# Reading a minibinder's interface with a bacterial thioredoxin-like protein

A leucine sits in a target loop just ahead of a cysteine, a proline and an arginine. This stretch belongs to a bacterial thioredoxin-like fold domain-containing protein, and facing it is a helical minibinder of 81 residues.

Target sequence: MKIELFRTILCPRCLFVSRILKKIVADSPHLELETIEVATNLTQTRQAGIKTVPAIRIGNDVLTGIILTPRMIRRFIDQHLPDDAAGQNRPGH

Starting binder: PHLSESDINFLADLFGGMSPRELYNDFEWFAKRFVREGEGAEEKTKFAYRVFLRNLKRKGAKKEIRKLKKLFKKTIKKINQ

The predicted pose of the binder on its target:
């Protein structure tokens, strides 16, 4: 499952979100992280409908806000995990 | 690479939920980093200045605008020493 992080060098808080995502992806081989620098990818960012940073996109769904907590990020990822996880799913190795 | 007025407005909008104080603090953090980098620091500082100034102007944050302009001038002087 591909996770996209829209962020910019102008955003110290985006570094915090990046660290959390990198750790989650490192622990879960079925997850992939792509980081998109907004300042050099303005067209892609506009087409994605991104209106604030940091922004995390999975498929067509976006989690964004000035402050994204680890709980918010983990919940957003868990909501997009495959249905083979019916009732006993836990992100794992 | 020359950013259009539309590009600056779009980048400023991405920070639209931040307070004037938070915007100033982020610029200060950015400026301290780029003073240390040397090459390209002036161009990066000018870029950041345009984006943060636009956002502060939209918020009518006259005090933070004054502080930002002062910090920008000081930062550019340090880079060009």
């Amino acid at each position: 499952m591909k996770i996209e992080l829209f962020r910019t060098i102008l955003c110290p808080r985006c570094l915090f979100v990046s660290r959390i995502l990198k750790k989650i992806v490192a622990d879960s081989p079925h997850l992939e992280l792509e980081t998109i620098e907004v300042a050099t990818n303005l067209t892609q960012t506009r087409q994605a409908g991104i209106k604030t940073v940091p922004a995390i996109r999975i498929g067509n769904d976006v989690l964004t806000g000035i402050i994204l907590t680890p709980r918010m990020i983990r919940r957003f990822i868990d909501q997009h995990l495959p249905d083979d996880a019916a009732g006993q799913n836990r992100p794992g190795h | 690479p020359h950013l259009s007025e539309s590009d600056i407005n779009f980048l400023a909008d991405l920070f639209g939920g931040m307070s004037p104080r938070e915007l100033y603090n982020d610029f200060e953090w950015f400026a301290k980093r780029f003073v240390r980098e040397g090459e390209g620091a002036e161009e990066k500082t000018k870029f950041a200045y345009r984006v943060f100034l636009r956002n502060l102007k939209r918020k009518g944050a006259k005090k933070e605008i004054r502080k930002l302009k002062k910090l920008f001038k000081k930062t550019i002087k340090k880079i060009n020493q």

Every structure and outcome here comes from computer prediction, with nothing measured. Each variant makes one change to the parent, the best design so far. Target residues are always marked as such, and all others belong to the binder.

## Helices 1 and 2 and the N-terminal loop

What does tryptophan in place of Asp26 do in helix 2?

Result: The change is expected to hurt. Asp26 rests against target Pro12 and forms a salt bridge with target Arg13. Losing that charge pair is a plausible cost, although the tryptophan cannot be placed reliably.

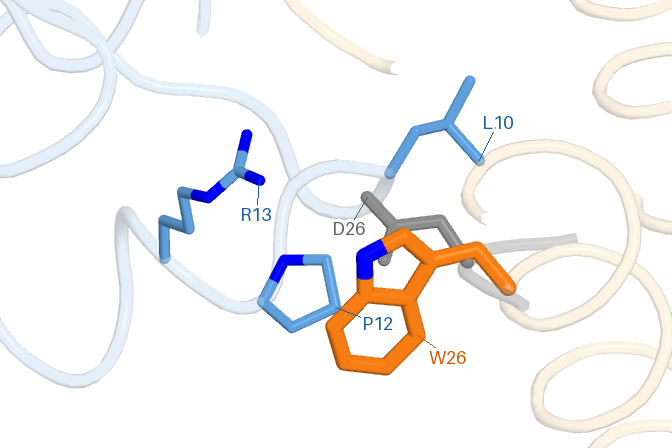
Tryptophan in place of Asp26, with the old side chain gray, the new one orange, and target Leu10, Pro12 and Arg13 blue. These views use one predicted model apiece and draw its polar contacts as dashes; the text goes by what most predictions agree on, which may be fewer bonds.

How about tyrosine in place of Phe10, in helix 1?

Result: It is predicted to be harmless, with no gain, so the parent stays. Phe10 lies against target Leu42, Thr45 and Arg46. Tyrosine keeps the aromatic ring and might do likewise, but its position is uncertain.

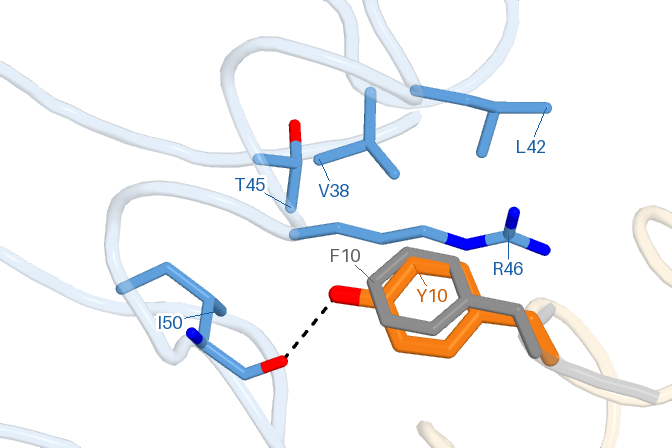
Tyrosine in place of Phe10, with target Val38, Leu42, Thr45, Arg46 and Ile50.

What follows from asparagine in place of Phe30, in helix 2?

Result: This is expected to help greatly, and the variant becomes the parent. Phe30 leans on target Ile9 and Leu10. Asparagine still touches target Leu10 and also hydrogen-bonds to its backbone. Arg33 gains a hydrogen bond to the backbone of target Ile9, and Phe34 meets target Leu10, while Met18 leaves target Ile66. Loops often expose backbone groups, and a small polar side chain probably suits these better than a bulky ring.

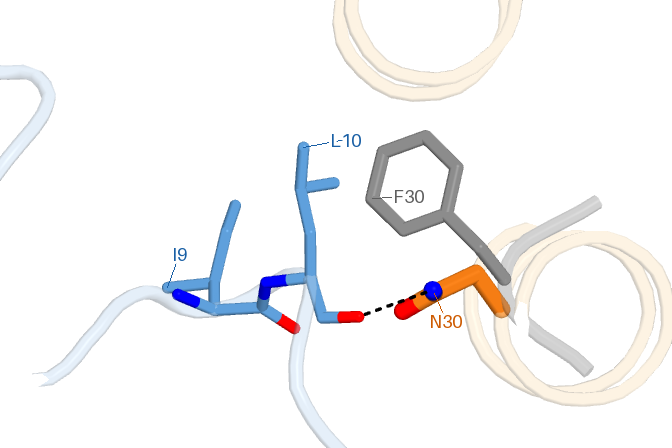
Asparagine in place of Phe30, with target Ile9 and Leu10.

In the N-terminal loop, what comes of tyrosine in place of Leu3?

Result: The change is predicted to be advantageous and is carried forward. Leucine only grazes target Leu42, whereas tyrosine lies against target Ala39 and Leu42 and hydrogen-bonds to the alanine's backbone. Met18 also regains target Ile66. A ring tipped with a hydroxyl seems to serve both the nonpolar surface and the backbone.

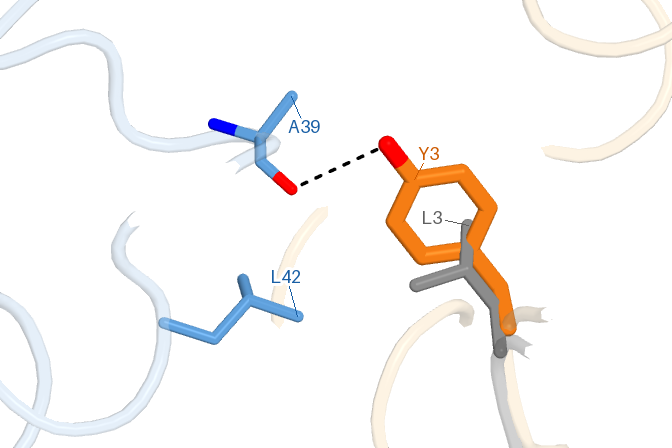
Tyrosine in place of Leu3, with target Ala39 and Leu42.

## Helix 3 and the loop after helix 1

How does helix 3 respond to leucine in place of Phe47?

Result: Leucine is predicted to be helpful and joins the parent. It keeps the contact with target Leu10 but gives up target Ala39. Asn30 now reaches target Pro12, while Phe34 and Phe52 leave target Leu10. The smaller side chain may let the helices settle differently, though the contacts alone do not explain the gain.

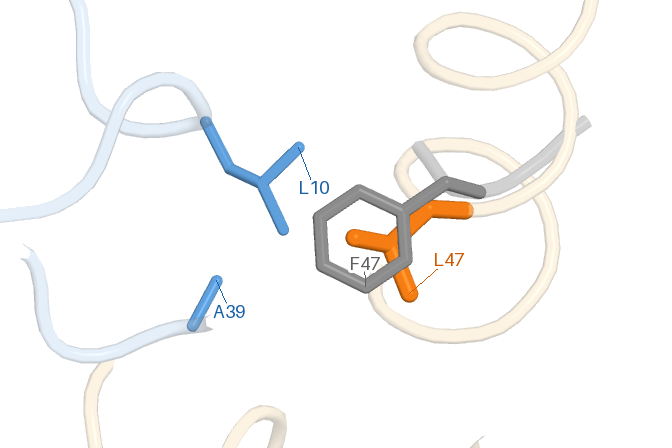
Leucine in place of Phe47, with target Leu10 and Ala39.

What about glutamine in place of Met18, in the loop after helix 1?

Result: It is predicted to be tolerated without benefit, so methionine stays. Met18 touches target Arg13 and Ile66. Glutamine, of similar length, hydrogen-bonds to the arginine and still reaches the isoleucine, while Phe15 loses target Val53. The trade appears even.

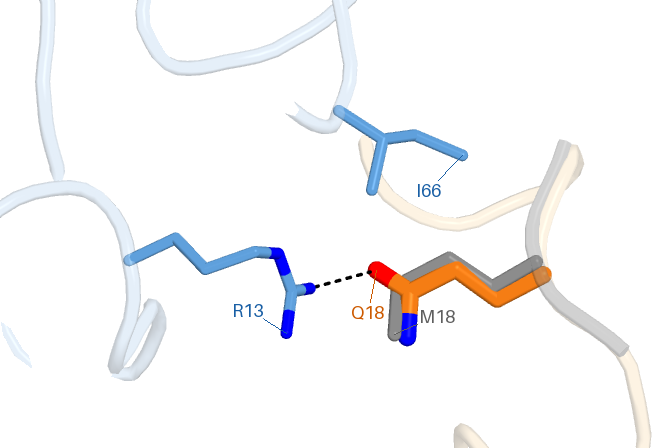
Glutamine in place of Met18, with target Arg13 and Ile66.

Back in helix 3, what happens with proline in place of Leu47?

Result: Proline is predicted to be harmful. Unlike leucine, which touches target Leu10, it has no lasting partner. Ala48 picks up that contact, but Phe15, Asn30 and Lys44 lose target Val53, Pro12 and Ile9, respectively. Proline lacks the backbone hydrogen a helix uses, so distortion may add to the cost.

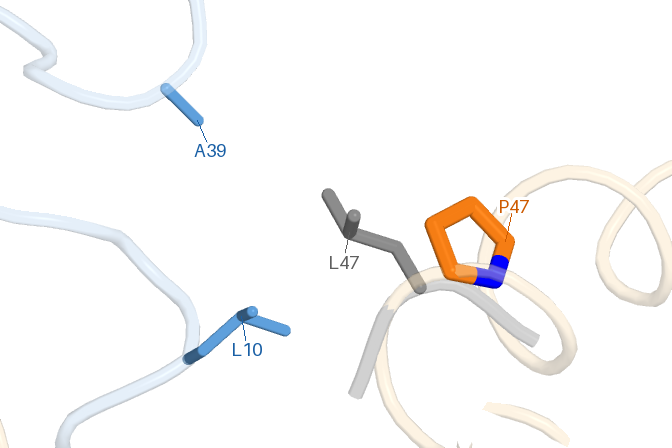
Proline in place of Leu47, with target Leu10 and Ala39.

## Around target Pro12 and Arg13

With the current parent, what is the effect of phenylalanine in place of Asn30?

Result: It is expected to hurt badly. The ring returns to target Ile9 and Leu10, and both Asn30's and Arg33's hydrogen bonds to the target backbone disappear. The reversal supports the inference that position 30 should offer this loop a compact polar partner.

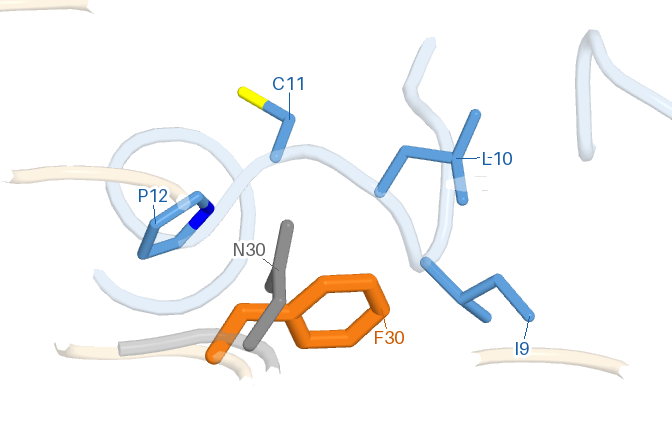
Phenylalanine in place of Asn30, with target Ile9, Leu10, Cys11 and Pro12.

How does the binder's loop fare with aspartate in place of Met18?

Result: The change is predicted to be damaging. Aspartate forms a salt bridge with target Arg13 but no longer touches target Ile66. Methionine and glutamine reach both, which suggests that length matters more here than complementary charge.

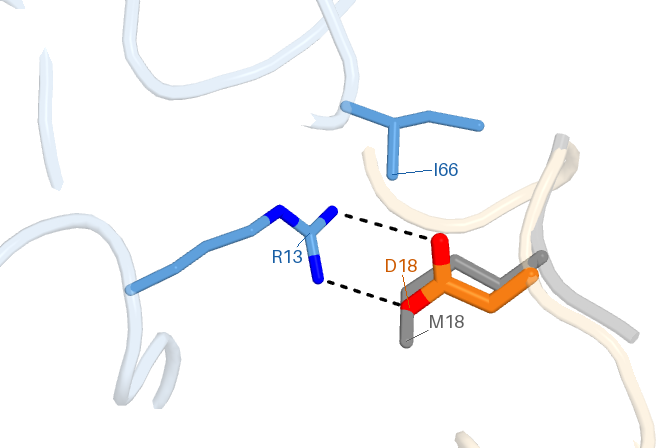
Aspartate in place of Met18, with target Arg13 and Ile66.

What does this parent make of tryptophan in place of Asp26?

Result: Once again it is expected to hurt. The ring spreads over target Cys11, Pro12 and Arg13, but the salt bridge is gone. Leu14, Met18 and Asn30 also lose target Ile50, Arg13 and Pro12, respectively. Added surface apparently cannot repay the missing charge and the disturbance elsewhere.

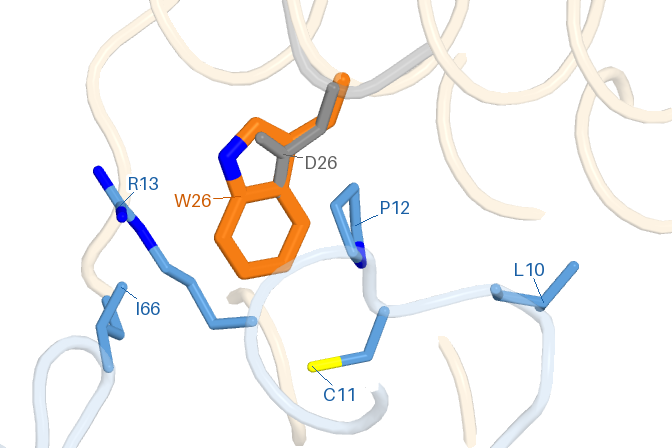
Tryptophan in place of Asp26, with target Leu10, Cys11, Pro12, Arg13 and Ile66.

## Beside target Leu42

Along helix 1, what does glutamine in place of Leu11 bring?

Result: Glutamine is predicted to be harmful. It retains leucine's contact with target Leu42 and even adds target Ala39. Both side chains are nonpolar, so the amide probably sheds water without finding a hydrogen bond in return.

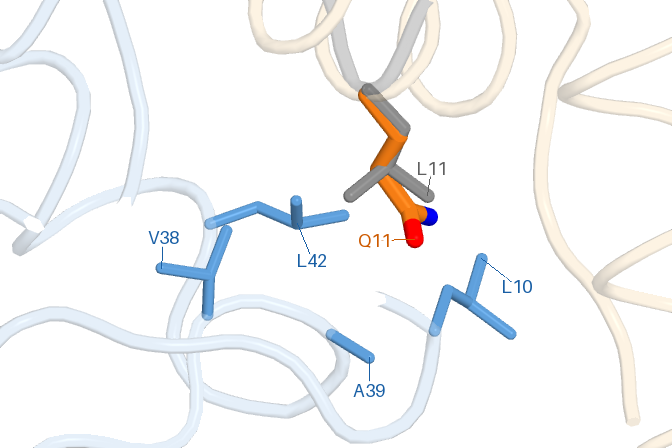
Glutamine in place of Leu11, with target Leu10, Val38, Ala39 and Leu42.

And one turn earlier, glutamine in place of Asp7?

Result: This too is expected to hurt. Contact with target Leu42 survives, but the neutral amide cannot keep the salt bridge to target Arg46. The backbone hydrogen bond linking Ser6 to that arginine also goes, and Tyr3 and Leu14 lose target Leu42 and Ile50, respectively. The charge pair may hold this end of the helix in position.

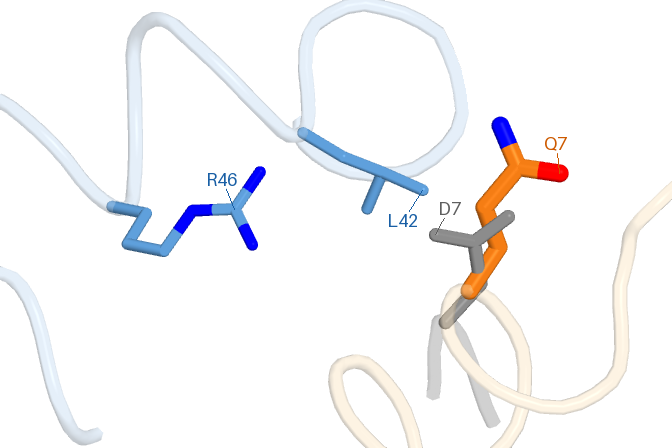
Glutamine in place of Asp7, with target Leu42 and Arg46.

## Along the target's loops

What happens in helix 3 with phenylalanine in place of Val51?

Result: The change is predicted to be severely damaging. Either residue touches target Leu10, but the surroundings shift. Leu11 gains target Val38 and Phe34 gains target Leu10, while Phe15, Asn30 and Lys44 part from target Val53, Pro12 and Ile9. The ring may be too large for the space valine fills.

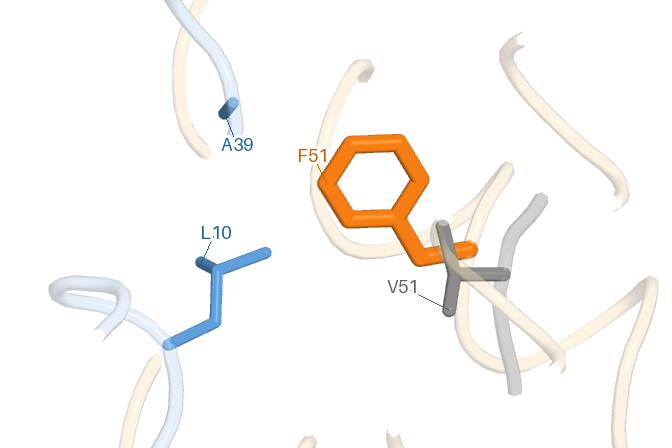
Phenylalanine in place of Val51, with target Leu10 and Ala39.

In the same helix, how does tyrosine in place of Ala48 compare?

Result: It is predicted to be very harmful. Alanine just brushes target Leu10, whereas tyrosine presses against it, and Val51 loses its own contact there. The large side chain seems to push a useful neighbour away.

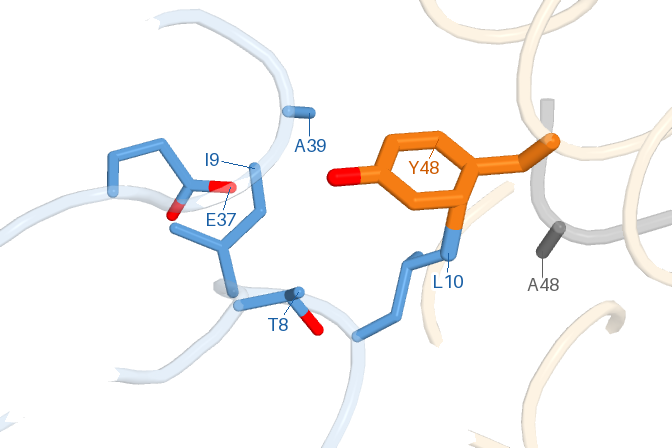
Tyrosine in place of Ala48, with target Thr8, Ile9, Leu10, Glu37 and Ala39.

In helix 2, what is the effect of valine in place of Arg33?

Result: Valine is predicted to be tolerated, with no advantage, and the parent stands. Arginine's hydrogen bond to the backbone of target Ile9 and its contact with target Leu15 vanish, and valine finds no stable partner. Trp29 loses target Leu15 as well. These contacts appear dispensable, suggesting that the benefit of Asn30 owes little to Arg33.

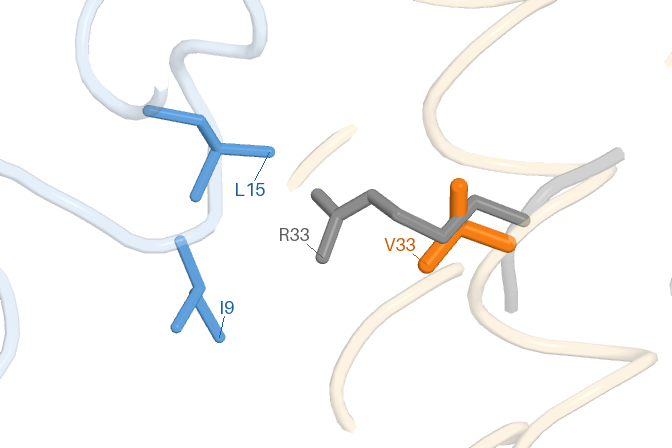
Valine in place of Arg33, with target Ile9 and Leu15.

How does helix 1 take valine in place of Leu14?

Result: The change is expected to hurt. Leucine spans target Ile50, Lys51, Thr52 and Val53, while valine reaches only the last two, and Phe15 loses target Val53. Shorter reach is the likely cause, perhaps along with valine's weaker preference for helices.

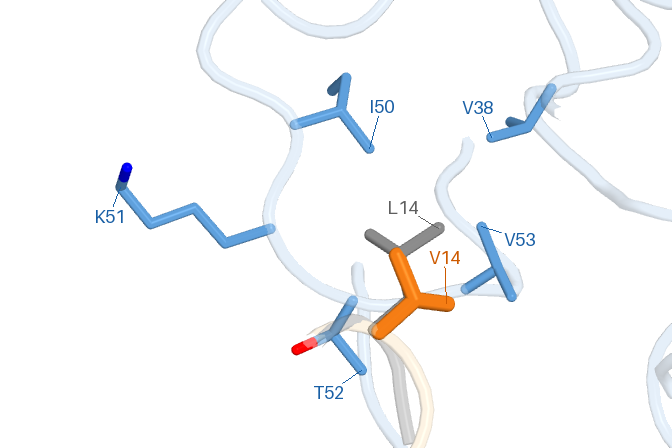
Valine in place of Leu14, with target Val38, Ile50, Lys51, Thr52 and Val53.

## The whole interface

The best design carries tyrosine in place of Leu3, asparagine in place of Phe30 and leucine in place of Phe47. Together, these changes are predicted to be highly advantageous compared with the start.

Final binder: PHYSESDINFLADLFGGMSPRELYNDFEWNAKRFVREGEGAEEKTKLAYRVFLRNLKRKGAKKEIRKLKKLFKKTIKKINQ

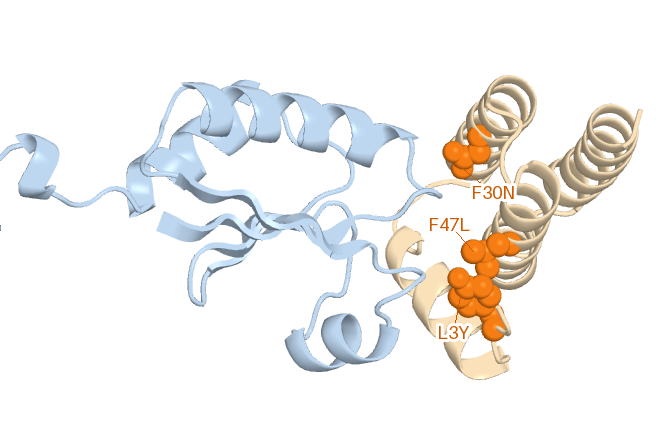
The final complex, with the target pale blue, the binder pale orange, and side chains that differ from the start as orange spheres.

So what does this target want from a binder? Around target Leu10, the predictions favor asparagine at position 30 to hydrogen-bond with the backbone, and modest nonpolar side chains at 47, 48 and 51. They favor aspartates at 7 and 26, opposite target Arg46 and Arg13, and tyrosine at 3, beside target Ala39. Leucine suits position 11, against target Leu42, and position 14, along target Ile50 to Val53. Position 18 seems to need enough length to reach target Ile66, while tyrosine at 10 and valine at 33 make little difference.

The predictions argue most strongly against aromatic rings at 30, 48 and 51. They also disfavor proline at 47, glutamine at 11, shorter side chains at 14 and 18, and changes that give up either aspartate's salt bridge.